# Tuning a minibinder against a C-type lectin domain protein

The target was a C-type lectin domain-containing protein from Neognathae.

Target sequence: MLSYSSYILIGLAALSVTCHAASNYPGIFGVPGIPGGDGPRGPPDFLAAQLYNAVANLQHQLLQVEAVLALNGKIRKVGDKIFASNGKKADFASALRTCEEFGGTLATPKNVEENKAIMDIVKQYNQYAFLGIREGEIPGQFKYINSMPLTYSNWRQHQPDGKGREKCVEMFTDGTWNDRKCNVYRLTICEF

Starting binder: DDDDEIEYVIYDRELIRNFKKALKKMNDKEKKLLLAIFMAELMSSGNKESVKIAIKLLKKSLKQ

All the structures and effects described here were predicted by computer and judged at the binding interface, not measured.

## Around the target's Phe102 and Leu62

The first step combined A22I, M39F and N47Y, for a predicted gain. On the binder's second helix, Phe39 kept methionine's contacts with the target's Ala84, Ser85, Asn86, Phe102, Cys190 and Phe192, and added Thr98 and Thr188. A broad ring plausibly covered this partly hydrophobic patch more fully. On the first helix, Ile22 met the target's Thr18 and Val55, where alanine had only grazed Val55, while Tyr47 found no lasting partner. The binder also repositioned, so the credit could not be divided. All three mutations were kept.

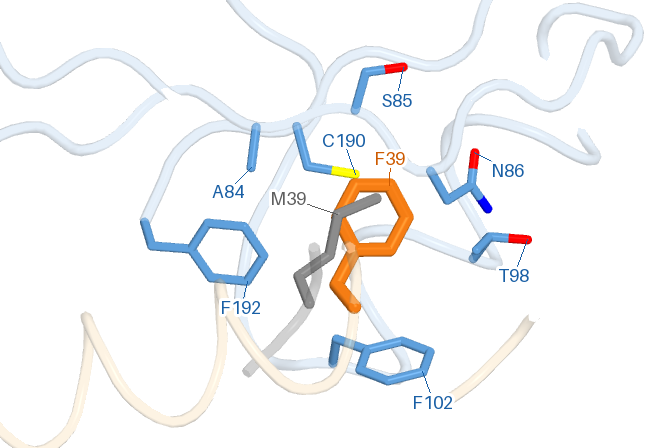
M39F beside the target's Ala84, Phe102 and Phe192, with the old side chain gray, the new one orange and target residues blue. Dashes in these pictures mark polar contacts in a single prediction; only those that persist from model to model count as bonds in the text.

L15N, L33E and E41K came next and ranked far worse, with no reliable placement of the binder. Its Leu15 had touched the target's Cys19, Leu33 had nestled against Leu62, Glu66 and Ile82, and Glu41 had formed a salt bridge with Lys74. Both new charges could have faced like charges, at Glu66 and Lys74. The variant was dropped.

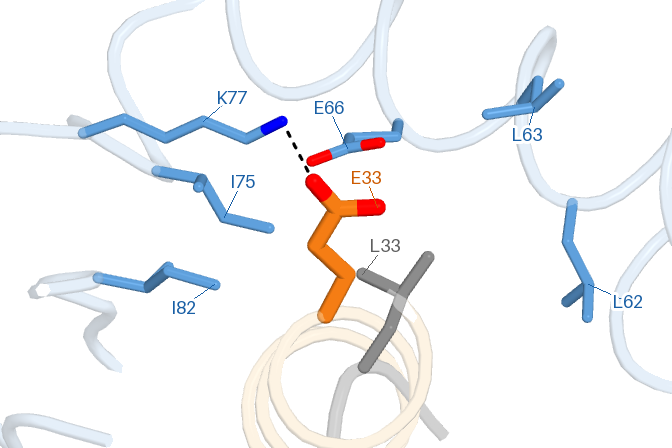
L33E near the target's Leu62, Glu66 and Ile82.

With L35I, F39M and A54G, predicted affinity was lower, and none was kept. Ile35 added the target's Phe102 to leucine's contact with Phe192, but Met39 gave up Thr98 and Thr188, and the binder's Phe38 slipped off Phe102. Binder position 54 had no regular partner either way, though glycine may have loosened the third helix.

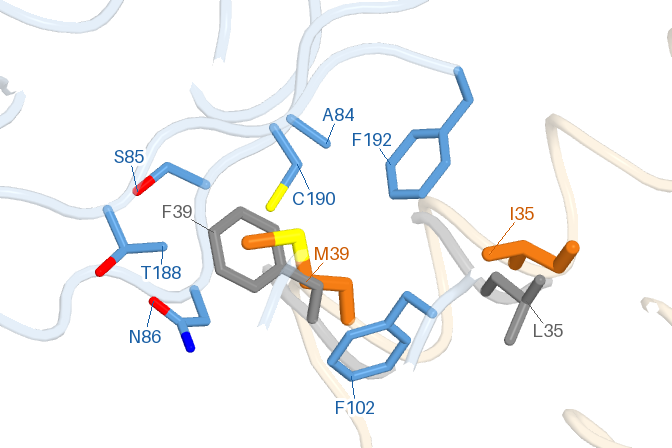
F39M and L35I with the target's Phe102, Thr188 and Phe192.

E30D, K32R and L33Q gave a predicted loss and were discarded. Asp30 retained a hydrogen bond to the target's Gln59 but lost glutamate's packing there. Arg32 stayed on Phe192 and bonded to the backbone of Asp80. Gln33 still touched Ile82, but traded leucine's packing against Leu62 and Glu66 for hydrogen bonds. These polar links apparently did not make up for the lost nonpolar contact.

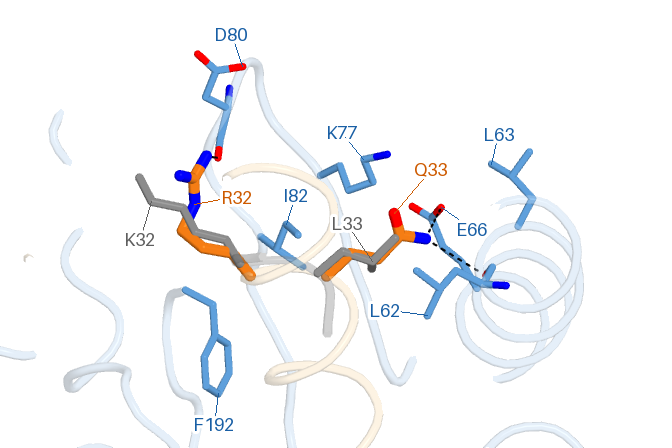
L33Q and K32R among the target's Leu62, Glu66, Asp80 and Phe192.

The step bringing K29Y, F39V and K59R ranked worse than the best design so far. Tyr29 exchanged a salt bridge with the target's Asp80 for a hydrogen bond to Glu66 and contact with Lys77 and Ile82. The short Val39 fell out of reach of Asn86, Thr98 and Thr188, and Arg59 lacked lysine's bond to the Glu100 backbone. Any of these could have mattered, and all three mutations were left behind.

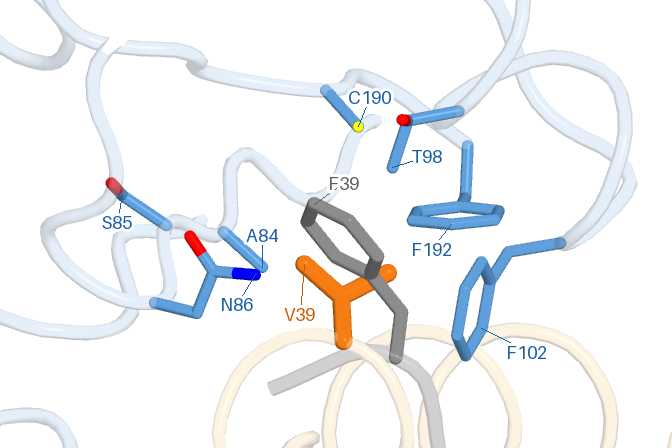
F39V facing the target's Ala84, Asn86, Thr98 and Phe102.

## Along the target's helix from Val55 to Glu66

After E7A, V9Y and M26L, predicted affinity was higher, and the trio was carried forward. Binder positions 7 and 9 had no consistent target contact before or after. In the loop leading into the second helix, Leu26 leaned on the target's Gln59, whereas methionine had touched Leu58. That small exchange does not clearly explain the gain.

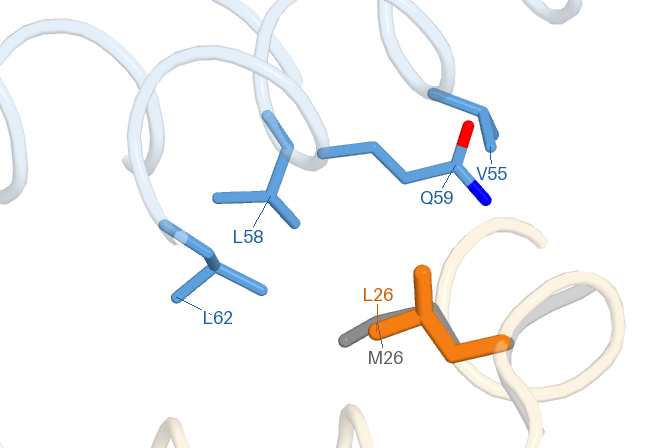
M26L alongside the target's Val55, Leu58 and Gln59.

E14A, K25A and E30V left the ranking essentially unchanged and were not adopted. Binder position 14 remained without a partner, and Ala25 touched the target's Val55 as lysine had. Val30 still rested against Gln59 but could not hydrogen-bond to it, suggesting that this bond was dispensable here.

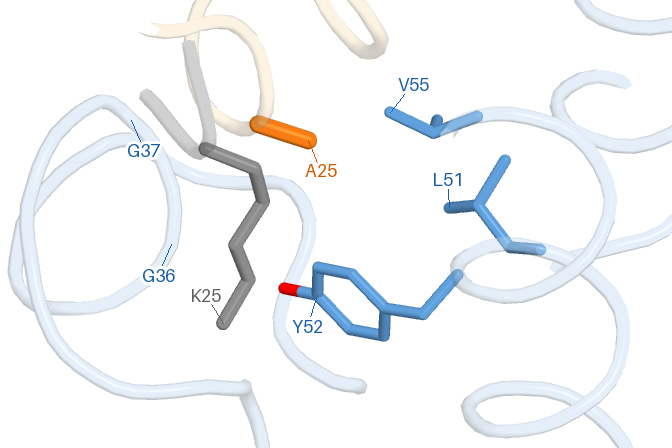
K25A near the target's Leu51, Tyr52 and Val55.

A large predicted loss followed E30I, K32F and L33I, which were rejected. The complex was too uncertain to read new contacts from. The original side chains had met the target's Gln59, Phe192 and the Leu62 patch, respectively. Isoleucine is as hydrophobic as leucine but branches closer to the backbone, so shape may matter at binder position 33, although the other mutations could also have been responsible.

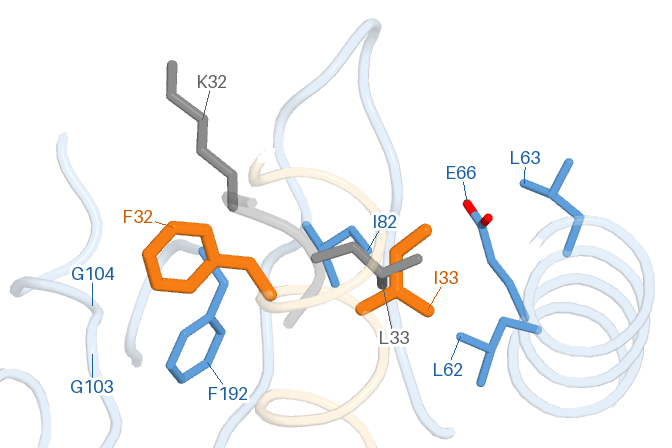
L33I and K32F with the target's Leu62, Ile82 and Phe192.

K32I, L33P and A40G ranked far worse and yielded no trustworthy complex, so the design stayed as it was. Lys32 had lain against the target's Phe192, Leu33 against Leu62, Glu66 and Ile82, and Ala40 had brushed Leu69, Ser85 and Asn86. Proline breaks a helix's backbone hydrogen bonding and glycine adds flexibility, so the second helix itself may have suffered.

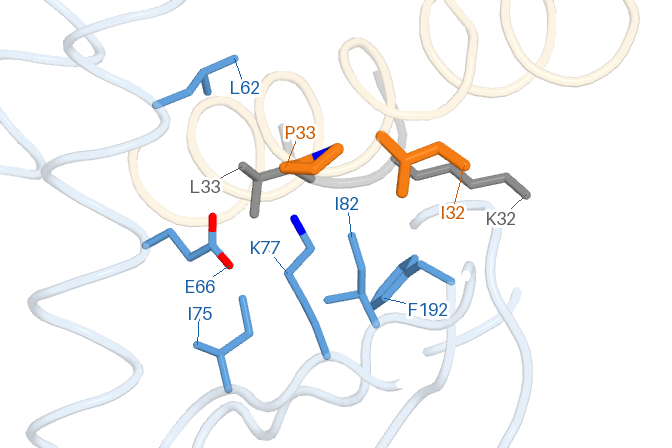
L33P and K32I, overlaid on the earlier design's pose, by the target's Leu62, Ile82 and Phe192.

## The target's Leu69, Lys74 and Val55

Predicted affinity fell with F38L, E41A and L58V, and they were set aside. Leu38 only skimmed the target's Phe102, which phenylalanine had pressed against. Ala41 kept Ile8 but lost Tyr4, Leu69 and the salt bridge to Lys74. Binder position 58 had no stable partner in either form. The smaller side chains may have left the interface less well filled.

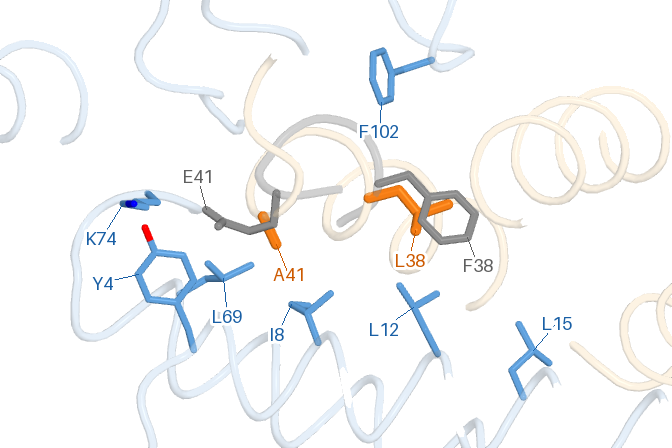
E41A and F38L with the target's Ile8, Leu69, Lys74 and Phe102.

I22W, K32V and L33N produced a steep predicted loss, with the binder's position left in doubt, and went no further. Tryptophan may have been too bulky where Ile22 had met the target's Val55, and valine lacked the long chain that Lys32 had laid on Phe192. Asn33 also put a polar group where leucine had covered Leu62 and Ile82.

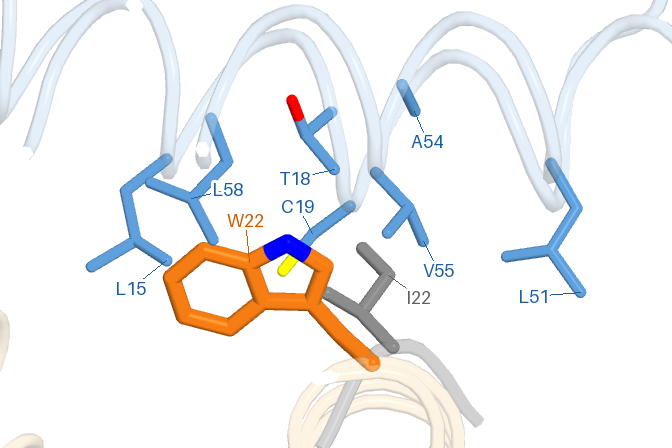
I22W, superimposed on the earlier design's pose, near the target's Leu51, Val55 and Leu58.

The milder set I22L, K29R and K32M ranked worse and was dropped. Leu22 still touched the target's Val55, and Met32 still touched Phe192. Arg29 preserved the salt bridge to Asp80 but came close to the positive Lys77. Repulsion there, or the accompanying movement of the binder, may account for the result.

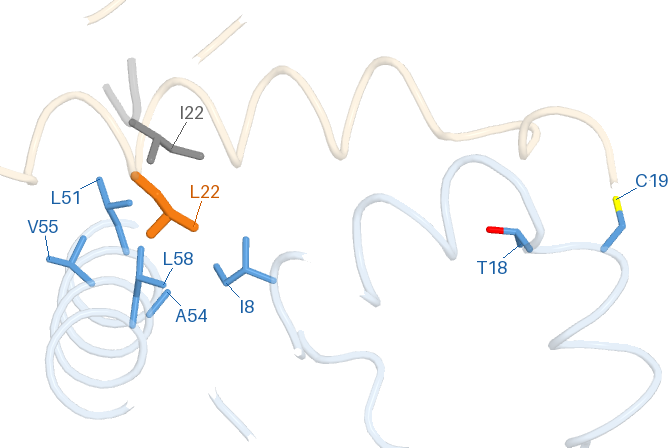
I22L next to the target's Ala54, Val55 and Leu58.

F39M, E41G and I55V made no real difference to predicted affinity and were not retained. Met39 again lost the target's Thr98 and Thr188, Gly41 gave up the Lys74 salt bridge and nearby packing, and the binder's Val55 stayed on Phe102. As the complex rearranged, the binder's Ile37 reached Leu69, perhaps compensating. Neither the ring at 39 nor the salt bridge therefore looked essential.

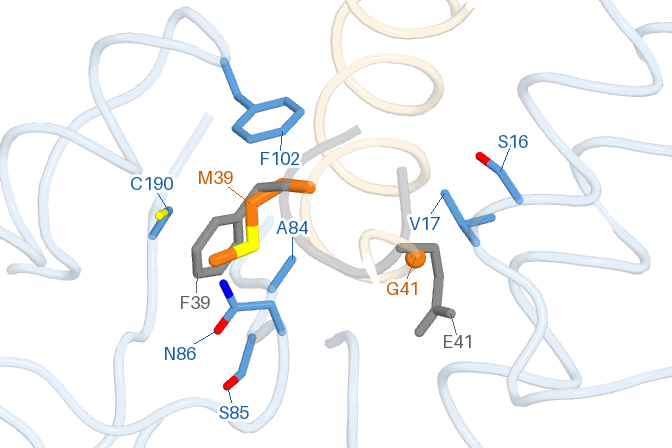
F39M and E41G with the target's Ser16, Val17, Ala84 and Phe102.

## The target's strands and neighboring loops

With K32F, L33K and A40L, the design ranked far worse, and the mutations were discarded. Phe32 remained on the target's Phe192. Lys33 formed a salt bridge with Glu66, but left Leu62 and approached the like-charged Lys77. Leu40 reached Leu69, Lys74 and Ala84, while the binder's Phe39 lost Thr98 and Thr188. Replacing Leu33 was a plausible culprit, since every variant lacking it had fared poorly.

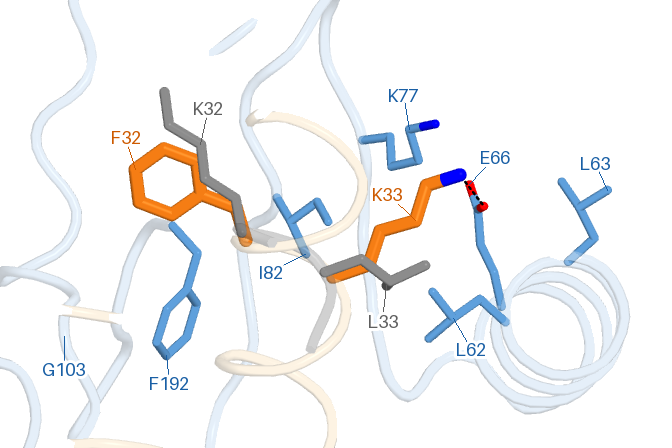
L33K and K32F amid the target's Leu62, Glu66, Lys77 and Phe192.

N18A, A40I and M43P delivered a predicted gain and became part of the best design so far. Where alanine had made only glancing contact, Ile40 settled against the target's Leu69, Lys74, Ile75 and Ala84, probably filling spare hydrophobic space. Binder position 18 still had no regular partner, and Pro43 just brushed Lys88. The binder moved, bringing Leu42 onto Phe102 and Tyr47 into a hydrogen bond with Glu101, while its Glu41 left Leu69 and Lys74. Leu40 had made similar contacts in a poorly ranked variant, so filling this space was no guarantee by itself.

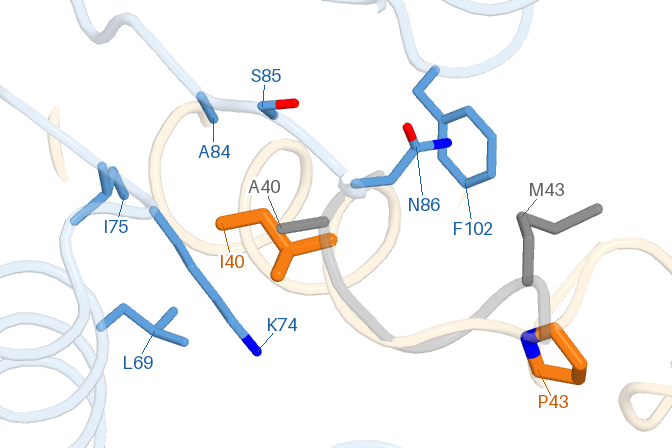
A40I and M43P near the target's Leu69, Lys74, Ile75 and Ala84.

Predicted affinity dropped sharply with F19S, L34A and F39P, which gave no dependable binding arrangement and were rejected. The binder's Phe19 had rested on the target's Leu15, Leu34 on Leu62, and Phe39 across the Phe102 patch. Each mutation removed hydrophobic bulk, and proline may also have distorted the second helix.

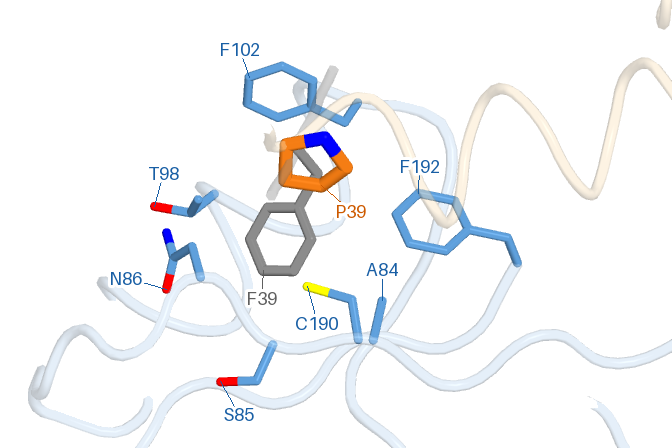
F39P, placed on the earlier design's pose, opposite the target's Ala84, Phe102 and Phe192.

D4K, D12P and G46P ranked about level with the best design so far and were not taken up. Binder positions 4 and 12 stayed without lasting partners, and Pro46 came only faintly into contact with the target's Ser3 and Ser6. The binder's Phe19 and Ile22 picked up the target's Leu12, while Tyr47 lost its bond to Glu101, changes that may have offset each other.

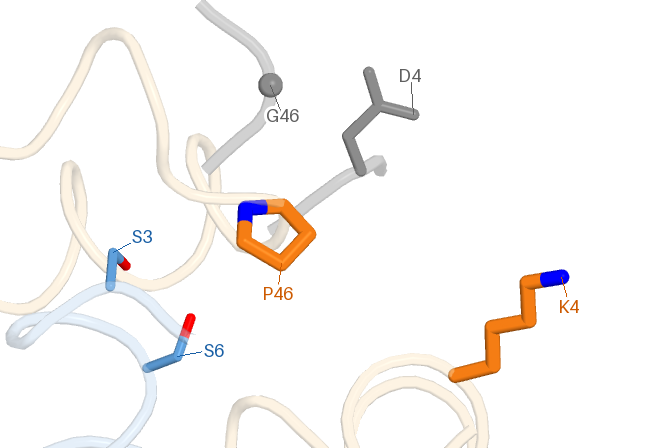
D4K and G46P with the target's Ser3 and Ser6, the old binder overlaid on the new pose.

## The interface as a whole

The best design overall carried E7A, V9Y, N18A, A22I, M26L, M39F, A40I, M43P and N47Y. It ranked far better than the start, and its interface was predicted with confidence.

Final binder: DDDDEIAYYIYDRELIRAFKKILKKLNDKEKKLLLAIFFIELPSSGYKESVKIAIKLLKKSLKQ

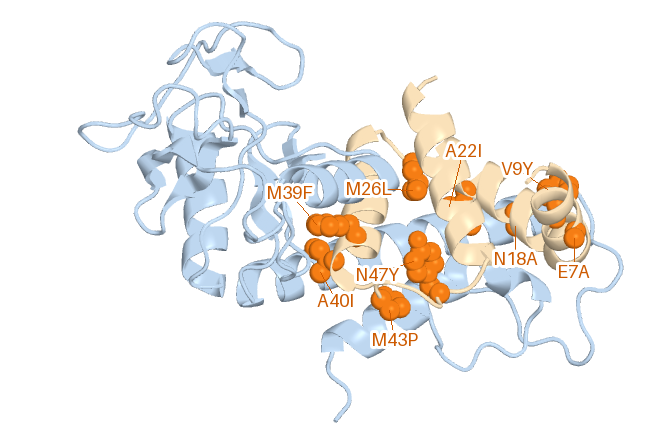
The final complex, with the target pale blue, the binder pale orange and side chains that differ from the start as orange spheres.

The predictions favor a largely hydrophobic second helix as the binder's main contact surface, though mutations always came in groups and individual roles remain inferences. Leucine at 33, against the target's Leu62, Glu66 and Ile82, has the strongest case. Phenylalanine at 39 suits the patch around Phe102, with methionine sometimes tolerated, and isoleucine at 40 suits the space by Leu69 and Ile75. The binder's Leu34 on Leu62, Phe38 on Phe102, and Ile22 on Val55 supply further nonpolar contact.

Around this core, the predictions favor lysines at binder positions 29, 32 and 59, meeting the target's Asp80, Phe192 and the Glu100 and Glu101 backbone, respectively. The polar bonds from binder positions 30 and 41 appear optional. The changes to avoid are replacing Leu33, even with a residue that adds hydrogen bonds or a salt bridge, stripping bulk from the hydrophobic core, and putting proline inside the second helix.